Mutating a minibinder against a UPF0251 family protein

The target is a predicted DNA-binding protein of the UPF0251 family from Desulfuromusa, or possibly one domain of it: MSPRPRKPRKCCPSRRPADHMFKPAGTPVSKLQVVELEADELEALSLCDRDAMTQAEAGEQMEVSRGTVQRLVTSGRKKIIEALLSGHVLVIKPHD

The starting design is an 83-residue minibinder: SDEEILEFAKKLIEILKKLIKRAREEKKNGKSPEEIFVNLVTGLLILSAKFDKNDDLSEKNEEAKKLREEKKKLMKKAWRIIS

Structure prediction before any mutation:
Amino acid sequence: MSPRPRKPRKCCPSRRPADHMFKPAGTPVSKLQVVELEADELEALSLCDRDAMTQAEAGEQMEVSRGTVQRLVTSGRKKIIEALLSGHVLVIKPHD
Amino acid sequence: SDEEILEFAKKLIEILKKLIKRAREEKKNGKSPEEIFVNLVTGLLILSAKFDKNDDLSEKNEEAKKLREEKKKLMKKAWRIIS
Repeated sequence: MSPRPRKPRKCCPSRRPADHMFKPAGTPVSKLQVVELEADELEALSLCDRDAMTQAEAGEQMEVSRGTVQRLVTSGRKKIIEALLSGHVLVIKPHD
Repeated sequence: SDEEILEFAKKLIEILKKLIKRAREEKKNGKSPEEIFVNLVTGLLILSAKFDKNDDLSEKNEEAKKLREEKKKLMKKAWRIIS
């Protein structure tokens, strides 16, 4: 995920998508089922699966238990794999 | 057992190397970036889940720690293929 803002365009609306959405190319969105990935699931995945932290280390950084990290990565892995293999739209819900 | 965890992790390292080699060959042979992305990311997430026990063991076992470090290097290479 690359959430940093881009510089504004001159005459175009500088609207940013309110949702982070990923979909298979070449398939209309109207034909796709939606999988919602929670922000904390994405954070746990990026710490553990991309940055290669242990679940204990990620728990310390996220200020949650190791067991909570385990549940988040398990759920997040399943959601992403389902979306990729089944052609679902992956929507990343904003955190507050 | 610890020995079973270590033996499995060694197998997972070899599978990860093959996944990376496959992704690089697909890219060289002009396979679509989307197919490469789906195959590689799916494989990486499945492998990550299977490494969890070795990652836990690595906090107290030096051989497991070496395997985790090798996994980290390979995962970094893999993610760069699709970045």

The site is mostly helical, with a hydrophobic patch (target Ile80, Ile81, Leu84 and Leu85) and a polar region that includes target Asp49, Gln55 and Arg77. The binder's second helix spans both, while its third meets target Asp49, Arg50 and the loop from Ala52 to Thr54. All structures and binding outcomes here come from computation, and none has been measured. Mutations are always in the binder, and each round starts from the best design so far.

Round 1. Asp55 to Thr, Asp56 to Pro and Arg68 to Ser are predicted to impair binding severely. No reliable pose emerges. Serine is probably too short to replace arginine's salt bridge with target Glu57 and hydrogen bond to the target's Ala52 backbone, while proline may distort the second helix.

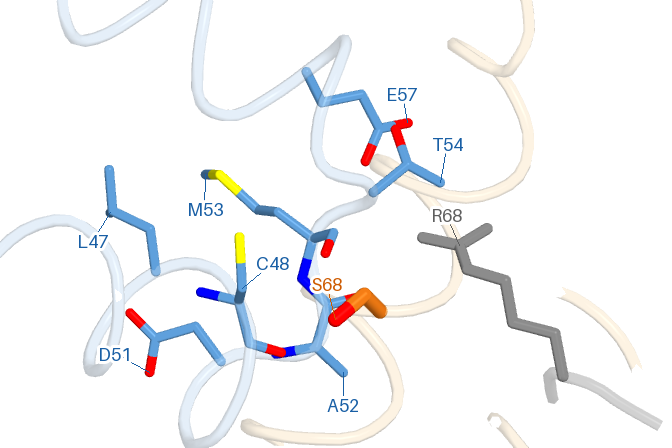
Arg68 to Ser, overlaid on the earlier pose, with the old side chain gray, the new one orange and target residues including Ala52, Thr54 and Glu57 blue. Only one of the repeated predictions is pictured each time, with dashes for its possible hydrogen bonds; the description keeps to bonds found in a majority of the models.

Round 2. With Thr42 to Ala, Ser48 to Val and Asp52 to Phe, predicted binding is greatly reduced. The binder's placement becomes uncertain. In the starting design, Asp52 hydrogen-bonds to target Gln55 and pairs with target Arg77, and a phenyl ring can reproduce neither bond.

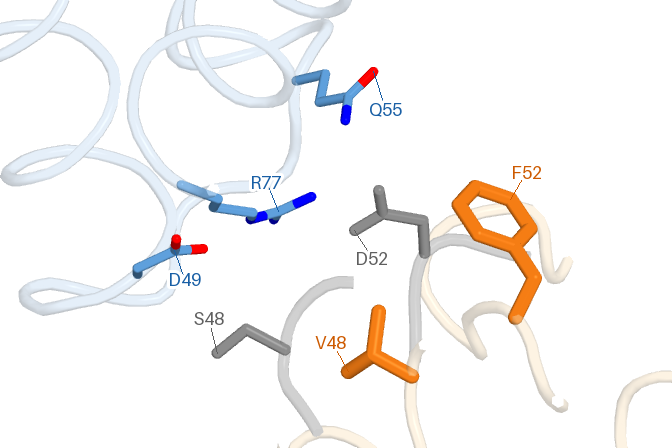
Asp52 to Phe and Ser48 to Val, overlaid on the earlier pose beside target Asp49, Gln55 and Arg77.

Round 3. The variant carrying Glu34 to Asp, Leu45 to Phe and Ala49 to Ile is predicted to bind far worse. It has no dependable pose. Binder Leu45 fits among target Asp49, Arg77, Ile80 and Ile81, and binder Ala49 rests against that same arginine, so larger residues may crowd the interface.

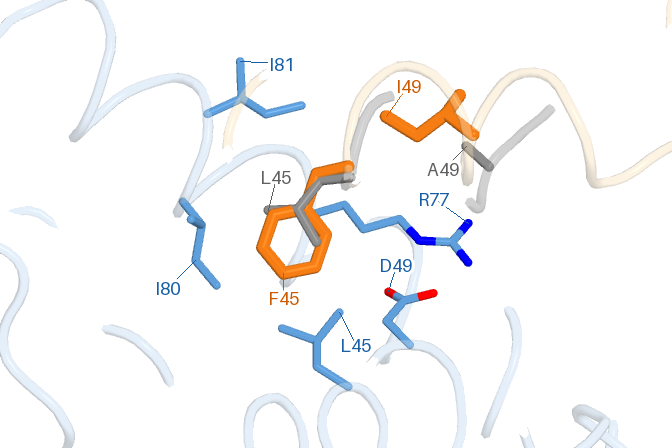
Leu45 to Phe and Ala49 to Ile, with target Asp49, Arg77, Ile80 and Ile81.

Round 4. Phe37 to Leu, Thr42 to Ile and Glu59 to Gln reduce predicted binding. Ile42 reaches target Leu84 as well as Leu85, and binder Ser48 gains a hydrogen bond to target Arg77. However, Leu37 loses phenylalanine's contact with target Leu84, which may offset these gains.

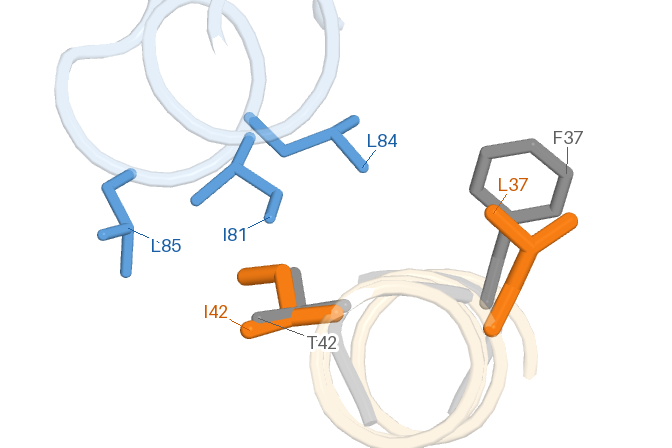
Thr42 to Ile and Phe37 to Leu, with target Ile81, Leu84 and Leu85.

Round 5. Thr42 to Asp, Ala49 to Gln and Arg68 to Ile are predicted to impair binding greatly. The pose is unresolved, but aspartate would put a charge against hydrophobic target Leu85, and isoleucine cannot make arginine's polar bonds.

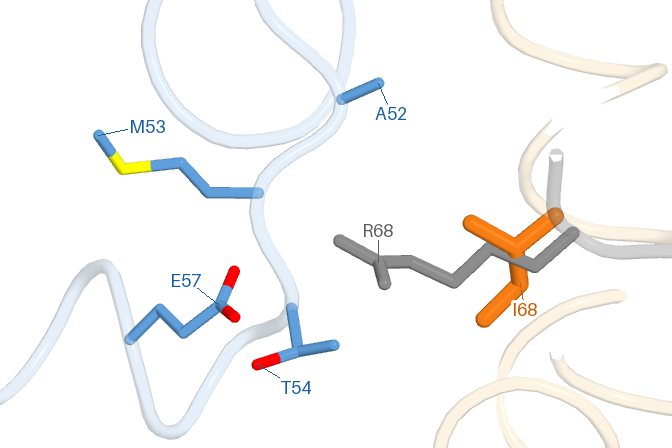
Arg68 to Ile, overlaid on the earlier pose near target Ala52, Thr54 and Glu57.

Round 6. After Asp55 to Glu, Glu59 to Gln and Lys72 to Asn, predicted binding is sharply reduced. No convincing complex forms. Asparagine may be too short to lie against target Ala52 as lysine does, while the other two original residues only graze the target.

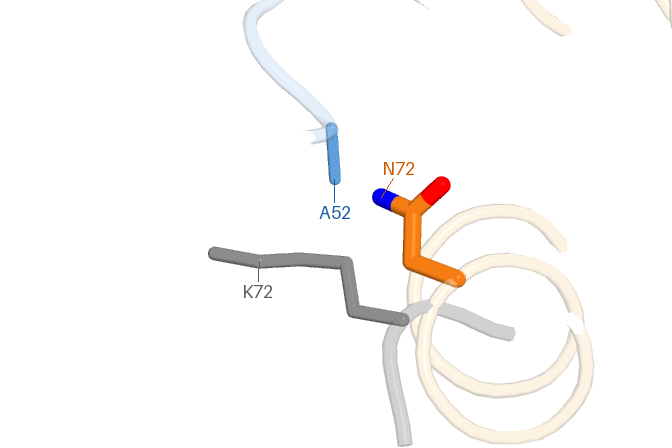
Lys72 to Asn, beside target Ala52.

Round 7. With Ala49 to Trp, Glu59 to Val and Trp79 to Tyr, the design is predicted to bind much worse. Its pose is uncertain. Tryptophan may not fit against target Arg77, and replacing binder Trp79 risks its hydrogen bond to the target's Asp49 backbone and its contact with target Arg50.

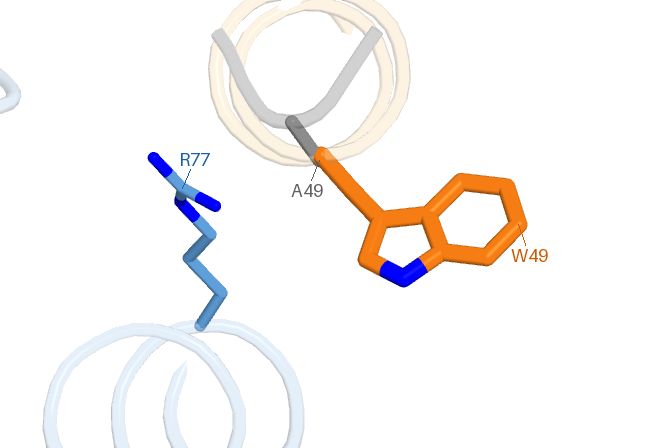
Ala49 to Trp, overlaid on the earlier pose beside target Arg77.

Round 8. Thr42 to Ile, Glu59 to Phe and Arg68 to Thr strongly reduce predicted binding. Ile42 again covers target Leu84 and Leu85, but binder Phe37 loses its packing there. Phe59 finds no steady partner, and Thr68 only brushes target Thr54, without arginine's polar bonds. These losses plausibly outweigh the gains, which include a hydrogen bond from binder Ser48 to target Arg77.

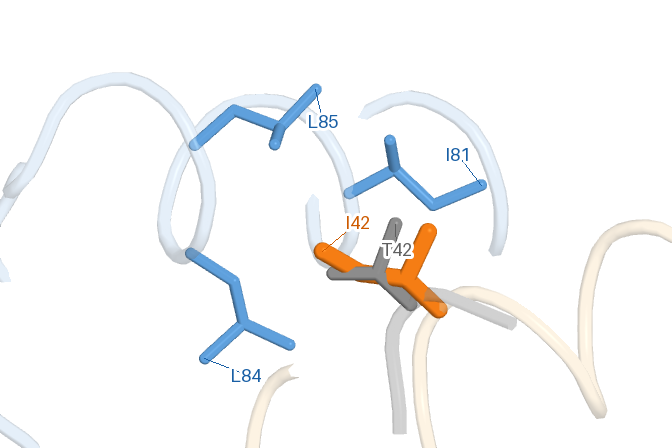
Thr42 to Ile, with target Ile81, Leu84 and Leu85.

Round 9. Val41 to Ala, Thr42 to Ile and Ser48 to Gly are predicted to impair binding heavily. The binder cannot be placed reliably. Trimming Val41 and Ser48 probably removes packing against target Leu84 and Asp49, respectively.

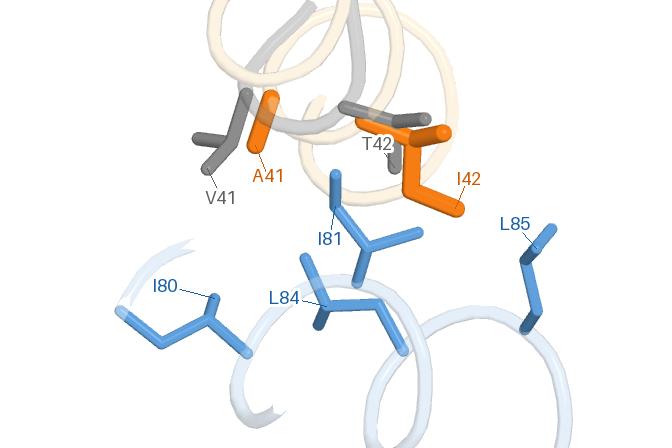
Thr42 to Ile and Val41 to Ala, with target Ile80, Ile81, Leu84 and Leu85.

Round 10. With Ile5 to Leu, Thr42 to Val and Ala49 to Gly, predicted binding is improved. Valine swaps threonine's hydroxyl for a methyl and contacts target Leu84 in addition to Leu85. Gly49 only grazes target Arg77, and position 5 still has no steady target contact. The better hydrophobic match is a plausible cause, though it is not tested alone. All three mutations carry forward.

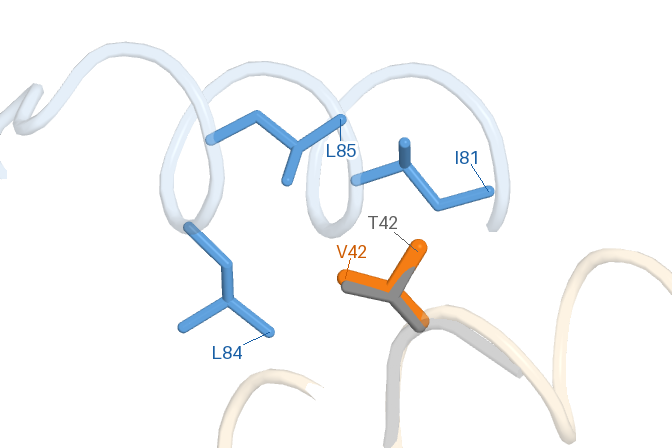
Thr42 to Val, with target Ile81, Leu84 and Leu85.

Round 11. Ile36 to Val, Glu62 to Pro and Arg68 to Asn give a design predicted to bind worse. Asn68 loses arginine's contacts with target Ala52, Thr54 and Glu57, although binder Ser48 gains hydrogen bonds to target Asp49 and Arg77. Positions 36 and 62 make no steady target contact, but proline may disturb the third helix.

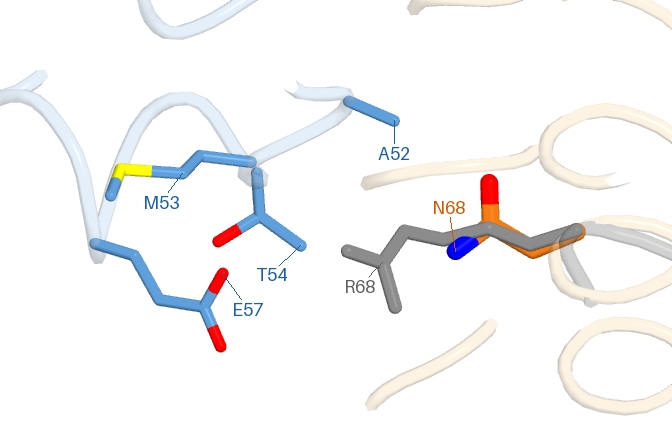
Arg68 to Asn, with target Ala52, Thr54 and Glu57.

Round 12. Glu34 to Arg, Glu59 to Met and Lys72 to Phe are predicted to impair binding. In the best design so far, Glu34 hydrogen-bonds to the target's Ala25 backbone and Glu59 pairs with target Arg66. Both bonds disappear, as do binder Arg68's salt bridge and binder Trp79's hydrogen bond. New packing, including Met59 against target Thr54 and Phe72 against target Asp49, apparently fails to compensate.

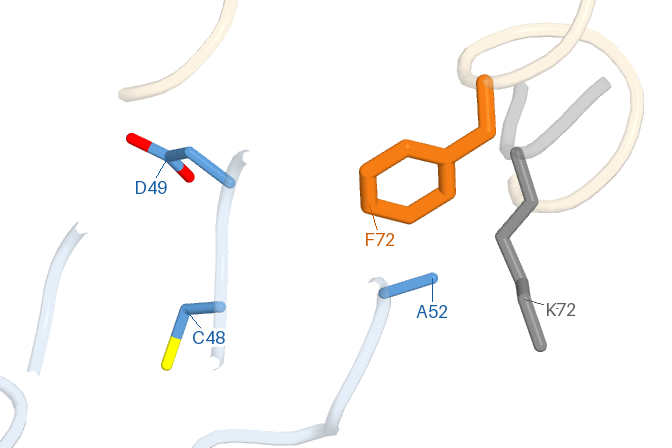
Lys72 to Phe, with target Cys48, Asp49 and Ala52.

Round 13. Following Phe37 to Tyr, Leu45 to Val and Arg68 to Tyr, predicted binding is greatly reduced. No trustworthy pose results. Valine may be too short to fill leucine's place beside target Ile80 and Ile81. Together with round 3, this suggests a narrow size preference, though both rounds include other mutations.

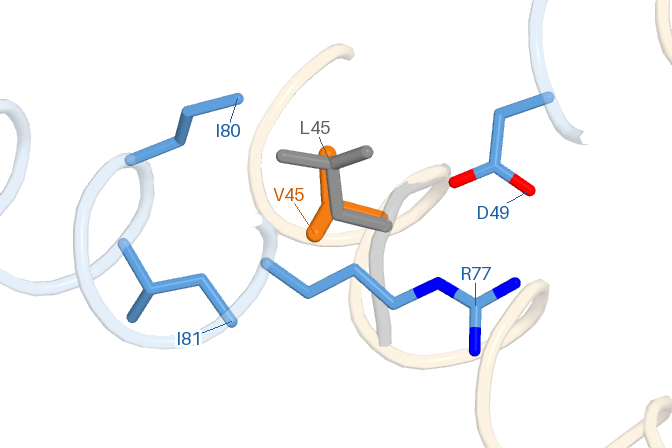
Leu45 to Val, with target Asp49, Arg77, Ile80 and Ile81.

Round 14. Gly49 to Ala, Glu59 to Asn and Arg68 to Val leave predicted binding essentially unchanged. The salt bridges to target Arg66 and Glu57 vanish and the pose shifts. Binder Ala49 meets target Arg77, binder Ser48 hydrogen-bonds to target Asp49 and Arg77, and binder Asp55 settles against target Thr54. Gains seem to balance losses, and the mutations are not kept.

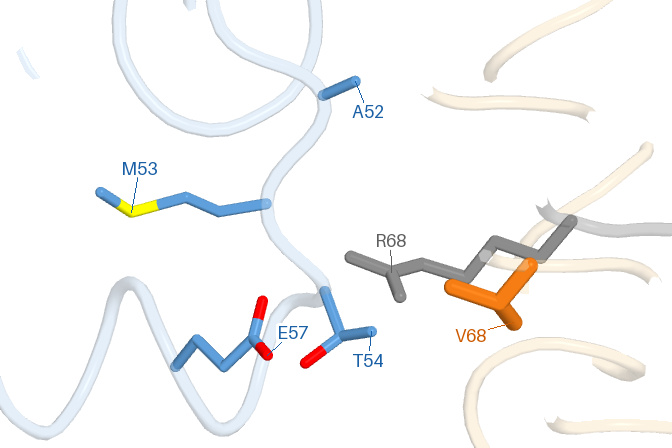
Arg68 to Val, with target Ala52, Thr54 and Glu57.

Round 15. With Glu34 to Leu, Arg68 to Leu and Lys72 to Tyr, the design is predicted to bind far worse. Its placement is unclear. The leucine side chains cannot supply the polar bonds to target Ala25, Ala52 and Glu57, which may explain part of the drop.

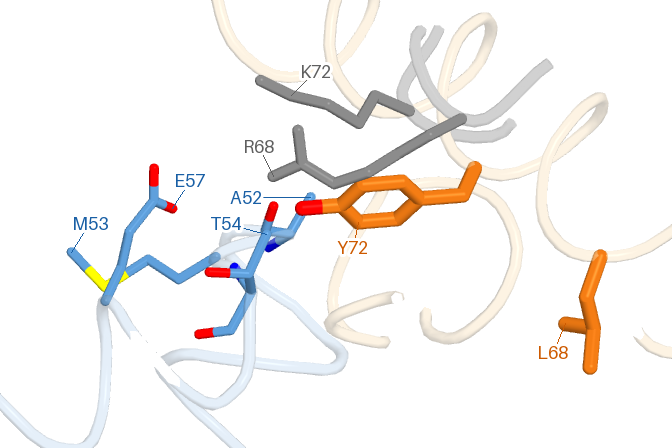
Arg68 to Leu and Lys72 to Tyr, overlaid on the earlier pose near target Ala52, Thr54 and Glu57.

Round 16. Phe37 to Leu, Glu59 to Arg and Arg68 to Gln are predicted to improve binding. Their own contacts do not explain why: Leu37 loses a faint contact with target Leu84, Gln68 only skims target Thr54, and Arg59 trades a salt bridge for packing against like-charged target Arg66. Binder Ser48 gains hydrogen bonds to target Asp49 and Arg77, and binder Asp55 rests on target Thr54. These may help, but they also appear in round 14 without a net gain. All three mutations carry forward.

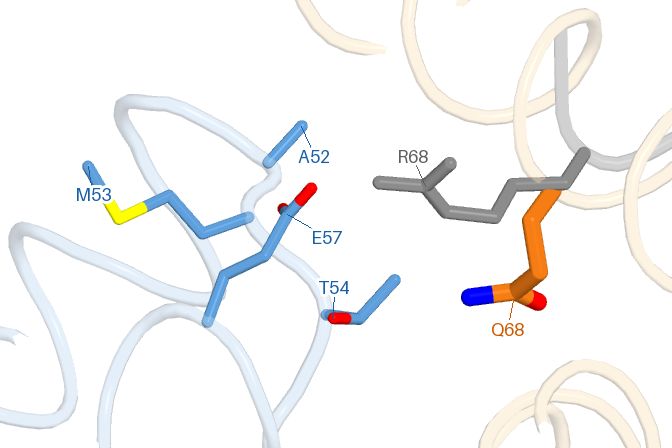
Arg68 to Gln, with target Ala52, Thr54 and Glu57.

Round 17. With Phe51 to Trp, Asp52 to Glu and Lys71 to Tyr, predicted binding is reduced. Glu52 keeps aspartate's bonds to target Gln55, Gln70 and Arg77, and neither new aromatic steadily touches the target. However, binder Ser48 loses its hydrogen bond to target Arg77, and binder Asp55 and Asp56 lose packing against target Gln55 and Arg66. The longer glutamate may nudge its neighbours out of place.

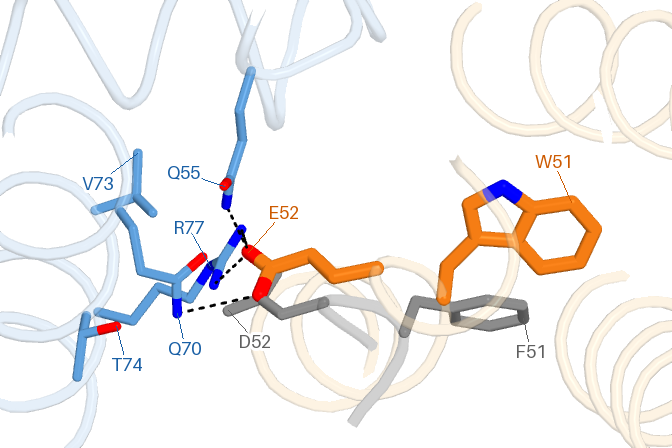
Asp52 to Glu and Phe51 to Trp, with target Gln55, Gln70 and Arg77.

Round 18. Gly43 to Asn, Asp52 to Glu and Asn54 to Met are predicted to impair binding severely. No reliable pose is found. Glutamate may again fit poorly, but binder Gly43 and Asn54 have no steady target contacts to lose, so the contacts leave the larger drop unexplained.

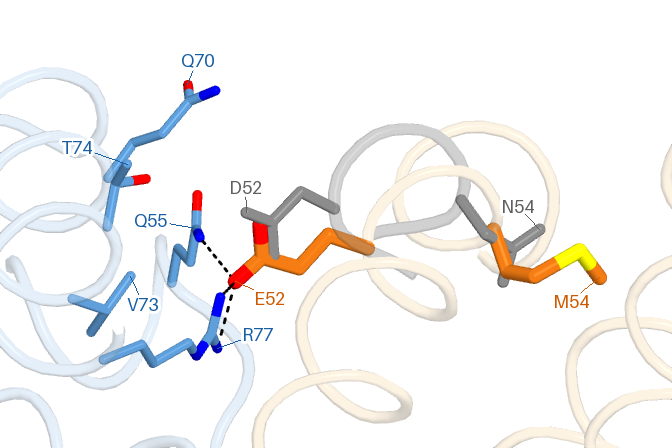
Asp52 to Glu and Asn54 to Met, with target Gln55, Gln70 and Arg77.

The best design overall comes from round 16 and is predicted to bind better than the start. It carries Ile5 to Leu, Phe37 to Leu, Thr42 to Val, Ala49 to Gly, Glu59 to Arg and Arg68 to Gln: SDEELLEFAKKLIEILKKLIKRAREEKKNGKSPEEILVNLVVGLLILSGKFDKNDDLSRKNEEAKKLQEEKKKLMKKAWRIIS

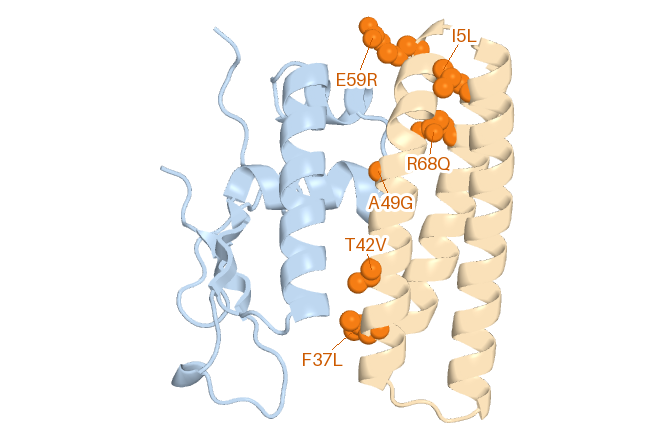
The final complex, with the target pale blue, the binder pale orange and side chains that differ from the start as orange spheres.

The predictions favor a binder helix that matches both parts of the site. Compact hydrophobic residues, Val38, Val41 and Val42, cover target Leu84 and Leu85, while binder Leu45 sits among target Asp49, Arg77, Ile80 and Ile81. Short polar residues follow: binder Ser48 bonds to target Asp49 and Arg77, binder Asp52 to target Gln55, Gln70 and Arg77, binder Asp55 to the target's Gln55 backbone, and binder Asp56 to target Arg66. From the third helix, the long side chains of Lys72, Met75 and Trp79 cover target Ala52, Asp49 and Arg50. Salt bridges from binder positions 59 and 68 appear dispensable in some combinations.

Because every round combines mutations, advice on single positions remains an inference. The predictions favor keeping binder position 49 small, and avoiding a charge or isoleucine at 42, a resized Leu45, a longer or nonpolar residue at 52, and prolines within the helices.